# Nanobody swaps against an AB hydrolase-1 domain-containing protein

The target was an AB hydrolase-1 domain-containing protein from Candidatus Staskawiczbacteria.

Target sequence: MDPILFVHGFGANERQYQPIIRYLEQKGIKNFYEFIYDSSVGLHPIKTIAKELSEYIAENMKEENINIIGISQGGIIALAYLKYYKNKNVKKLFTLCSPHKGSRLANILNLPGIIDLRPNSKLLKELEAFAQDQKIDIYSVYTPFDLMVFPGWNARTKYGKTKIVFAPAHPVAFFWPATKIFIYKNLK

Starting nanobody, numbered sequentially along the chain: QVQLQQSGGGLVQAGGSLRLSCAASGRTSYIRATGWFRQAPGKEREFVGGISISDDRTTYADSVRGRFTISRDDAKATVYLQMNSLKPEDTAVYYCATSARLNMSDEVEDFPIWGQGTQVTVSS

Co-folded model of the target and the binder:
Amino acid sequence: MDPILFVHGFGANERQYQPIIRYLEQKGIKNFYEFIYDSSVGLHPIKTIAKELSEYIAENMKEENINIIGISQGGIIALAYLKYYKNKNVKKLFTLCSPHKGSRLANILNLPGIIDLRPNSKLLKELEAFAQDQKIDIYSVYTPFDLMVFPGWNARTKYGKTKIVFAPAHPVAFFWPATKIFIYKNLK
Amino acid sequence: QVQLQQSGGGLVQAGGSLRLSCAASGRTSYIRATGWFRQAPGKEREFVGGISISDDRTTYADSVRGRFTISRDDAKATVYLQMNSLKPEDTAVYYCATSARLNMSDEVEDFPIWGQGTQVTVSS
């Protein structure tokens, strides 16, 4: 099994995906990495964080083929890595409540990492065009009850598999049973 | 970029003790495990022991269990290998290595970052 790299979301840390790791370990999957970055308050442009992700991957991961699970903005960071700074073959990309079409909440703050996530931002338009031309396996999860990615359907994609989960909130969607099952079924 | 600087080692009589140090610099926050390996002349590099950062759990090869102890000092970003009751067969070049893998491994292939090596010689 190719390694799985976790990229956490805004204002978060490794605890965000621990339930996913526990579930996958119970299924016999063992090879995990995590990229930890300063995600507080949106001070850094998404592309800057994606460059750091690229450096992390090159320095710390020996495998040429990897899978990525990006949570919230972590999914956008992973996609930016693929477009601008790719240095490994990403077999499958899972994006969990990631704002592919932006979030209307991002209009509230004028910080570089938040501006990148506004609906119709230059970054998100470039990433959508890139993803439509790519042959990577993209697997999106969203909940219609998401108040962080608002509206919640902005986290789905037109160019991959999308799973709706009826989790009652943004962070609950990450450990919802259907989310973990969807991830495992599509890792094969 | 993580760099590992080793220190300690040298010549010691059988039954003696040595402490090896492995000091990390650079982006040490990416380190999730530190392993110690050794290579005797003409032999493959073998696992000695390791420590997982997340829970301070240590693992040892059977040949050194009970004689070697791994500890760490987070403030100095340093991991130590305390070697007691040394035997001539412990003579080797000792290497520390780090990994960002969340699961501890005893395989050389799973560690991308290595220290420079430190000679330990145990005389009869």

All structures and binding outcomes here are computed predictions, and none has been checked by experiment.

## CDR3 and the target surface from Asn31 to Glu63

The first mutant, A100F, was predicted to diminish binding sharply relative to the starting design. Ala100, in the nanobody's CDR3, had nestled against target Tyr33, Tyr56 and Asn60. With phenylalanine there, the model could not place the nanobody reliably, suggesting that the site had no room for a ring.

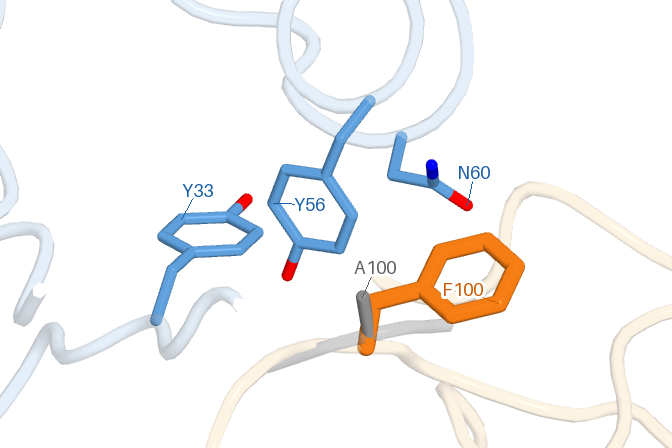
A100F beside target Tyr33, Tyr56 and Asn60, with the old side chain gray, the new one orange and target residues blue. These views use one predicted model apiece and draw its polar contacts as dashes; the text counts only contacts that most of the models share.

E109K, further along CDR3, was predicted to be beneficial and became the working design. Glu109 had made a backbone hydrogen bond to target Lys62, whereas Lys109 only grazed that residue. The contacts did not explain the gain, though a positive charge may have better suited the neighborhood of target Glu63.

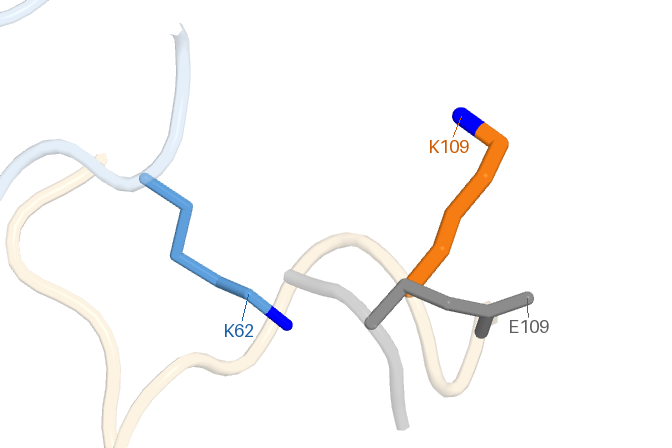
E109K with target Lys62.

The predicted effect of A100V was strongly negative. Valine kept the contacts with target Tyr33 and Asn60 but lost Tyr56. Elsewhere, nanobody Leu102 gained packing on Tyr33, and nanobody Arg27 lost its salt bridge to target Glu55. Even this small branched side chain seemed too bulky for the alanine's place.

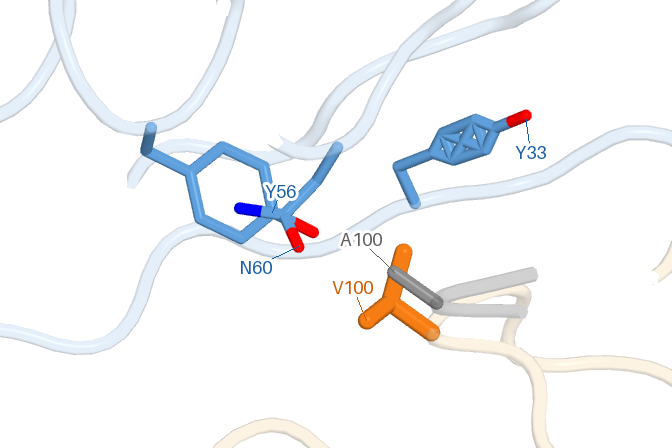
A100V among target Tyr33, Tyr56 and Asn60.

A100L+R101N was far less likely to bind, by the model, which found no dependable binding arrangement. The swaps removed both the snug alanine and CDR3's Arg101, which had hydrogen bonded to target Asn31 and rested on Asn31 and Tyr33. Crowding at position 100 was plausible, but the two effects could not be separated.

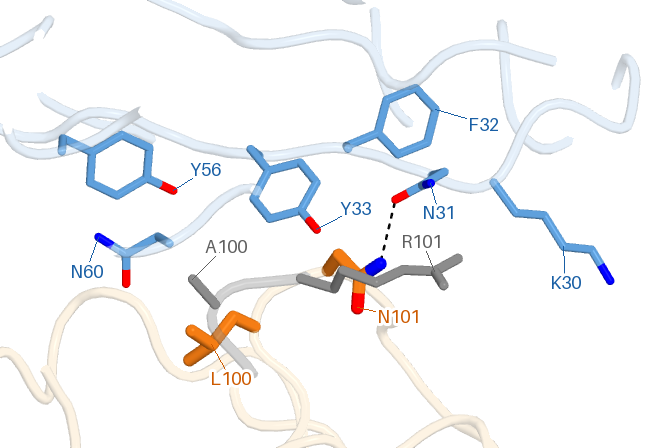
A100L+R101N near target Asn31, Tyr33, Tyr56 and Asn60.

R101E alone was predicted to destabilize the complex severely, again leaving the nanobody's position uncertain. Glutamate is shorter than arginine and cannot donate a side-chain hydrogen bond to target Asn31. Its negative charge may also have been repelled by target Glu63.

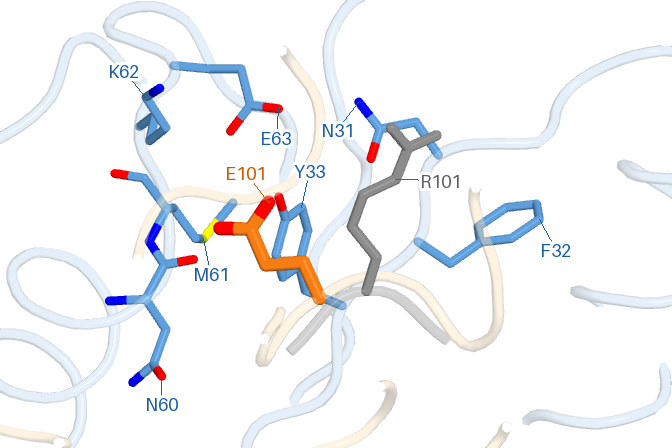
R101E laid onto the earlier design's pose, near target Asn31, Tyr33 and Glu63.

## CDR1 and CDR2 behind the contact surface

A33S+S52D was predicted to boost binding, and both swaps joined E109K in the working design. Neither nanobody position, 33 in CDR1 or 52 in CDR2, touched the target consistently before or after. Nanobody Leu102 did gain packing on target Tyr33, so the pair may have influenced how CDR3 sat. Neither swap could be credited individually.

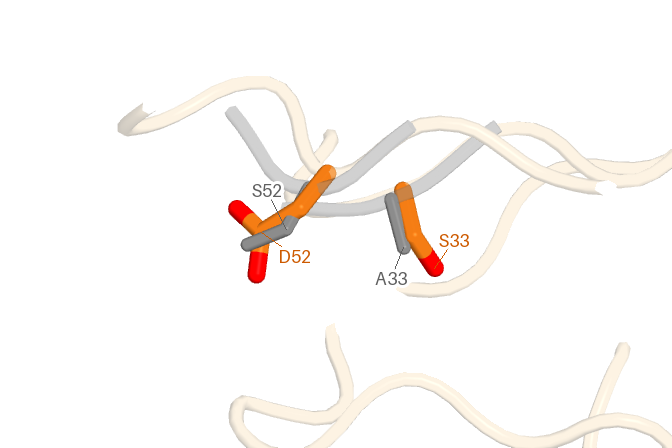
A33S+S52D, with no target residue near enough to draw.

## The two ends and middle of CDR3

R101K was predicted to be neutral, so arginine stayed. Lysine preserved the hydrogen bond to target Asn31 and the packing on Tyr33, gave up packing on Asn31, and added a salt bridge to target Glu63. Set beside the glutamate mutant, this suggested that a long, positive hydrogen-bond donor mattered more than arginine specifically.

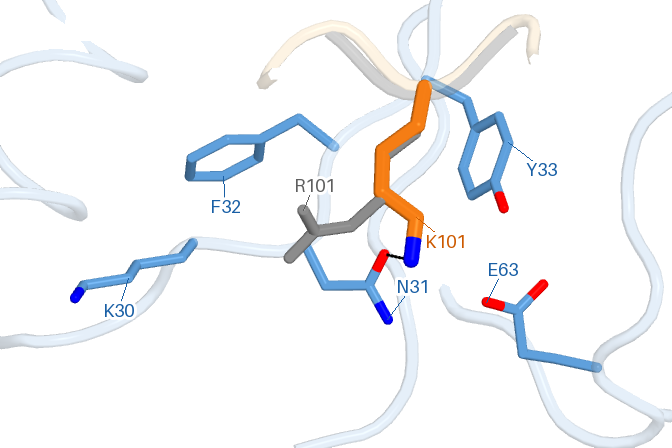
R101K with target Asn31, Tyr33 and Glu63.

P112A, near the end of CDR3, made the nanobody more likely to bind, by the model, and was carried forward. Alanine lay against target Asn60 and Lys62 just as proline had, while the salt bridge from nanobody Arg27 to target Glu55 disappeared. Removing the proline ring may have let the loop settle more comfortably, although the contacts gave no direct explanation.

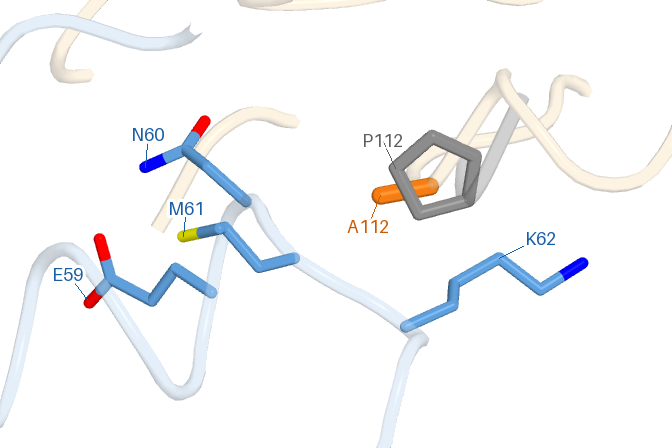
P112A beside target Asn60 and Lys62.

N103F left predicted binding essentially unchanged and was not kept. CDR3's Asn103 had hydrogen bonded to Glu25 on a target helix. Phenylalanine instead spread across target Ile21, Glu25, Lys30 and Phe32, while nanobody Arg101 lost its packing on target Asn31. The broader nonpolar contact apparently just offset what was given up.

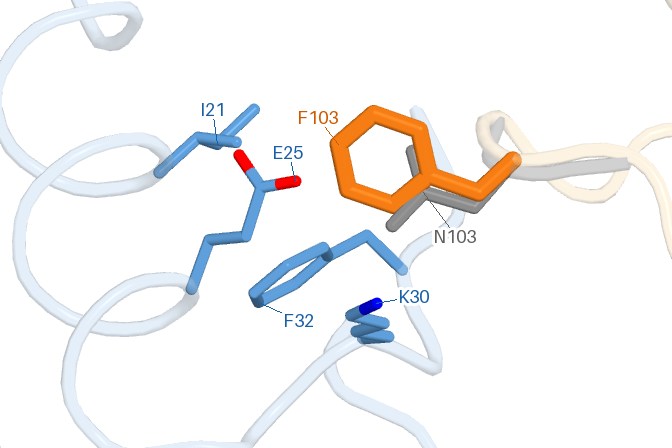
N103F against target Ile21, Glu25, Lys30 and Phe32.

## Outlying loop positions

The predicted effect of R57S+D106T was negligible, and the working design stayed as it was. The swaps replaced a positive residue in CDR2 and a negative one in CDR3 with small polar side chains. Neither position had a lasting target contact in either form, which probably explained the indifference.

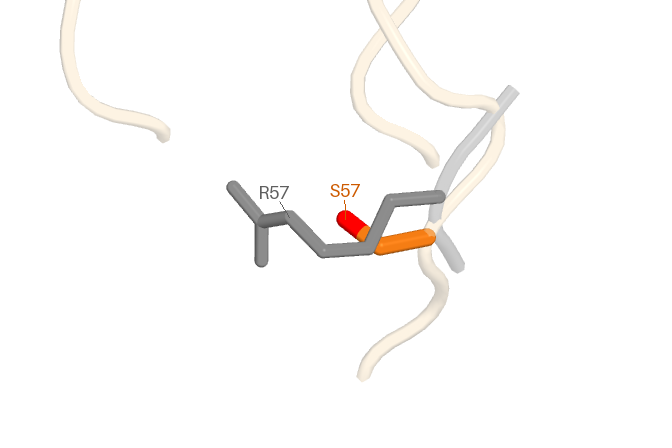
R57S, with no target residue within drawing range.

I53F was also predicted to be neutral and was set aside. Neither isoleucine nor phenylalanine at this CDR2 position engaged the target steadily, so the aromatic ring seemed to have nothing new to pack against.

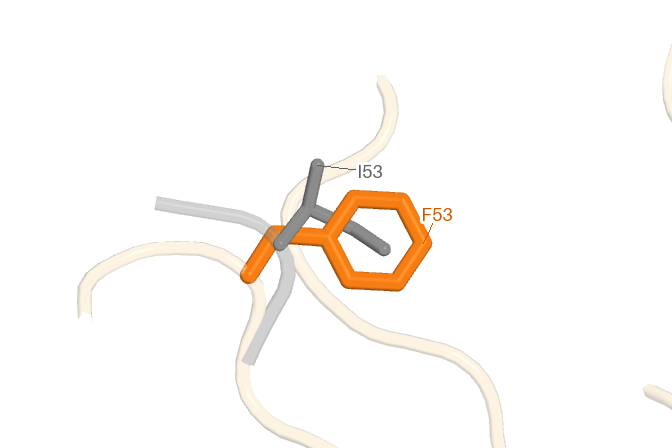
I53F, with no target residue close enough to show.

S29D, in CDR1, made no appreciable difference to predicted binding and was not adopted. Like serine, aspartate formed no persistent contact with the target, and its added charge presumably lay too far away to matter.

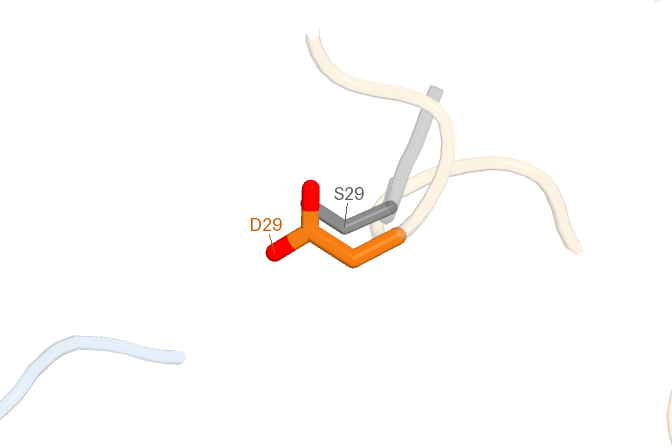
S29D, with no nearby target residue to draw.

## The target strand and loop from Phe32 to Ile36

Y30R+L102A was predicted to be strongly deleterious. In CDR1, Tyr30 had packed on target Phe35 and Tyr56 and hydrogen bonded to the backbone of target Ile36. Arginine retained all of this and added a salt bridge to target Glu52. In CDR3, Ala102 kept leucine's backbone-to-backbone hydrogen bond and packing with target Phe32, but no longer reached Tyr33 or Glu34. Losing the leucine's nonpolar cover over this strand was the likelier cause, though neither swap was tested alone.

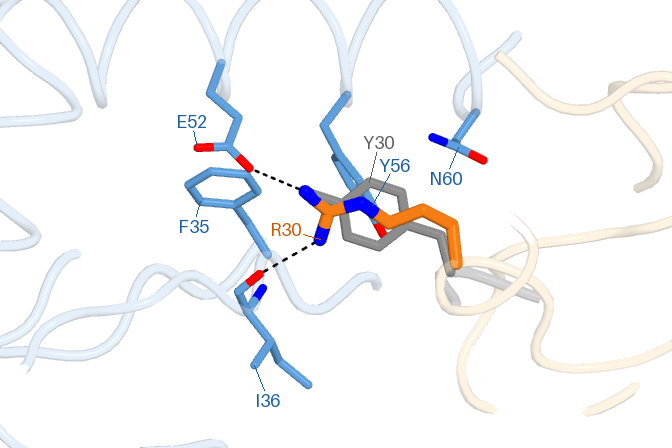
Y30R with target Phe35, Ile36, Glu52 and Tyr56.

## CDR3 beside the target's Lys62 and Glu63 loop

The reversion K109E was predicted to diminish binding, so lysine remained. Both side chains made only glancing contact with target Lys62, but in the mutant, nanobody Arg101 lost a hydrogen bond to the backbone of target Lys30. This agreed with the earlier preference for lysine and suggested an indirect effect, through charge or loop placement.

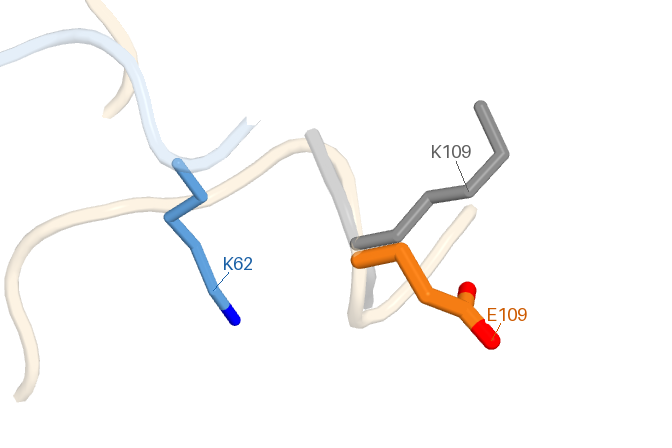
K109E with target Lys62.

V108E was about as likely to bind as the working design, by the model, and was not retained. Valine and glutamate at this nanobody position each merely brushed target Lys62. Nanobody Lys109 gained a salt bridge to target Glu63, while nanobody Leu102 lost its packing on target Tyr33, changes that may have cancelled out.

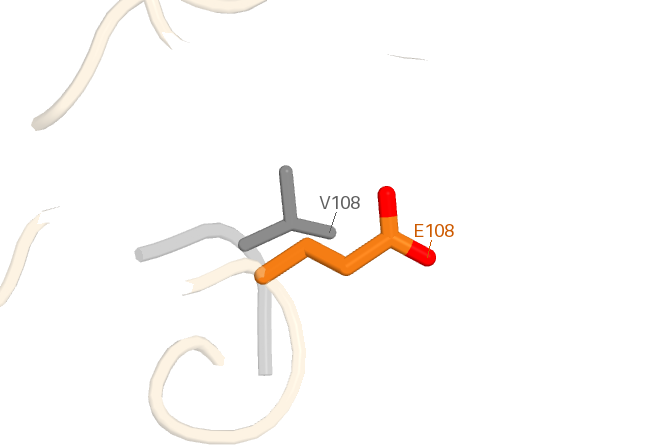
V108E, with no target residue near enough to be shown.

A112Y was predicted to destabilize the complex, and alanine was kept. Tyrosine extended the packing from target Asn60 and Lys62 to Glu59 and Met61, and hydrogen bonded to the backbone of target Ala58. Nanobody Lys109 also gained a backbone hydrogen bond to Lys62, and nanobody Asp110 no longer sat close to the like-charged target Glu63. These apparently favorable changes did not account for the outcome. The large ring may have carried a cost in loop fit, in keeping with alanine's advantage over proline.

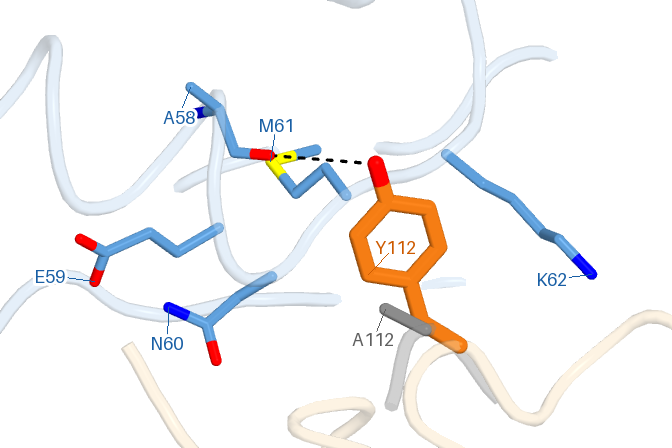
A112Y along target Ala58, Glu59, Asn60, Met61 and Lys62.

For K109D, the predicted effect was negative, and the swap was dropped. Aspartate, like lysine, scarcely met target Lys62, and nanobody Arg101 lost its packing on target Asn31. Both acidic residues had thus fared worse than lysine, perhaps because they added negative charge beside nanobody Asp110 and target Glu63.

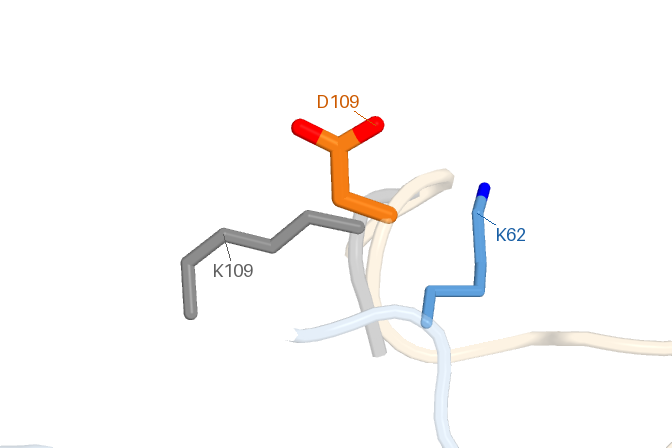
K109D with target Lys62.

## The complex as a whole

The best design carried A33S+S52D+E109K+P112A. It was far more likely to bind than the starting nanobody, by the model, and its interface was predicted with confidence.

Final sequence: QVQLQQSGGGLVQAGGSLRLSCAASGRTSYIRSTGWFRQAPGKEREFVGGIDISDDRTTYADSVRGRFTISRDDAKATVYLQMNSLKPEDTAVYYCATSARLNMSDEVKDFAIWGQGTQVTVSS

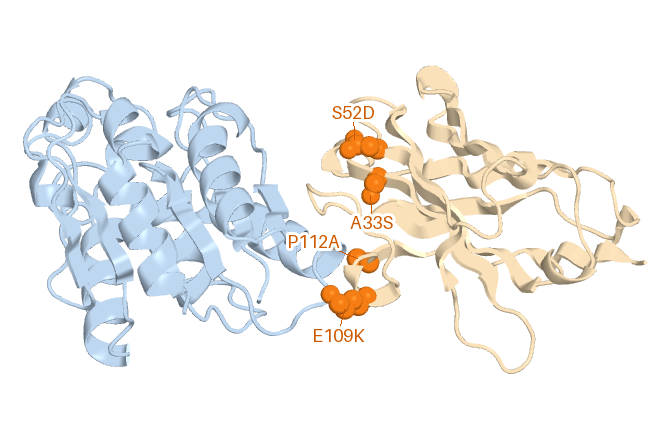
The whole final complex, with the target pale blue, the nanobody pale orange and side chains that differ from the start as orange spheres.

## What the predictions favored on this target

CDR3 positions 100 to 102 formed the heart of the modelled interface. The predictions favored alanine at 100, tucked against target Tyr33, Tyr56 and Asn60. At 101 they favored a long, positive donor, arginine or lysine, reaching target Asn31. Leucine at 102 paired its backbone with target Phe32 and covered Tyr33 and Glu34, although the evidence for its side chain came only from a double swap.

Around this core, nanobody Tyr30 lay on target Phe35 and Tyr56, nanobody Arg32 formed a salt bridge with target Glu34, and the framework's Gln1 rested on target Glu59. Nanobody position 103 accepted either a hydrogen-bonding asparagine or a packing phenylalanine near target Glu25. Beside target Lys62, the predictions preferred lysine at 109 and a small alanine at 112. Away from the target, they favored nanobody Ser33 and Asp52 as a pair.

The predictions argued against larger side chains at 100, acidic ones at 101 or 109, tyrosine at 112 and, tentatively, trimming Leu102. Extra contacts alone were a poor guide, since added salt bridges and broader packing repeatedly brought no predicted gain in binding.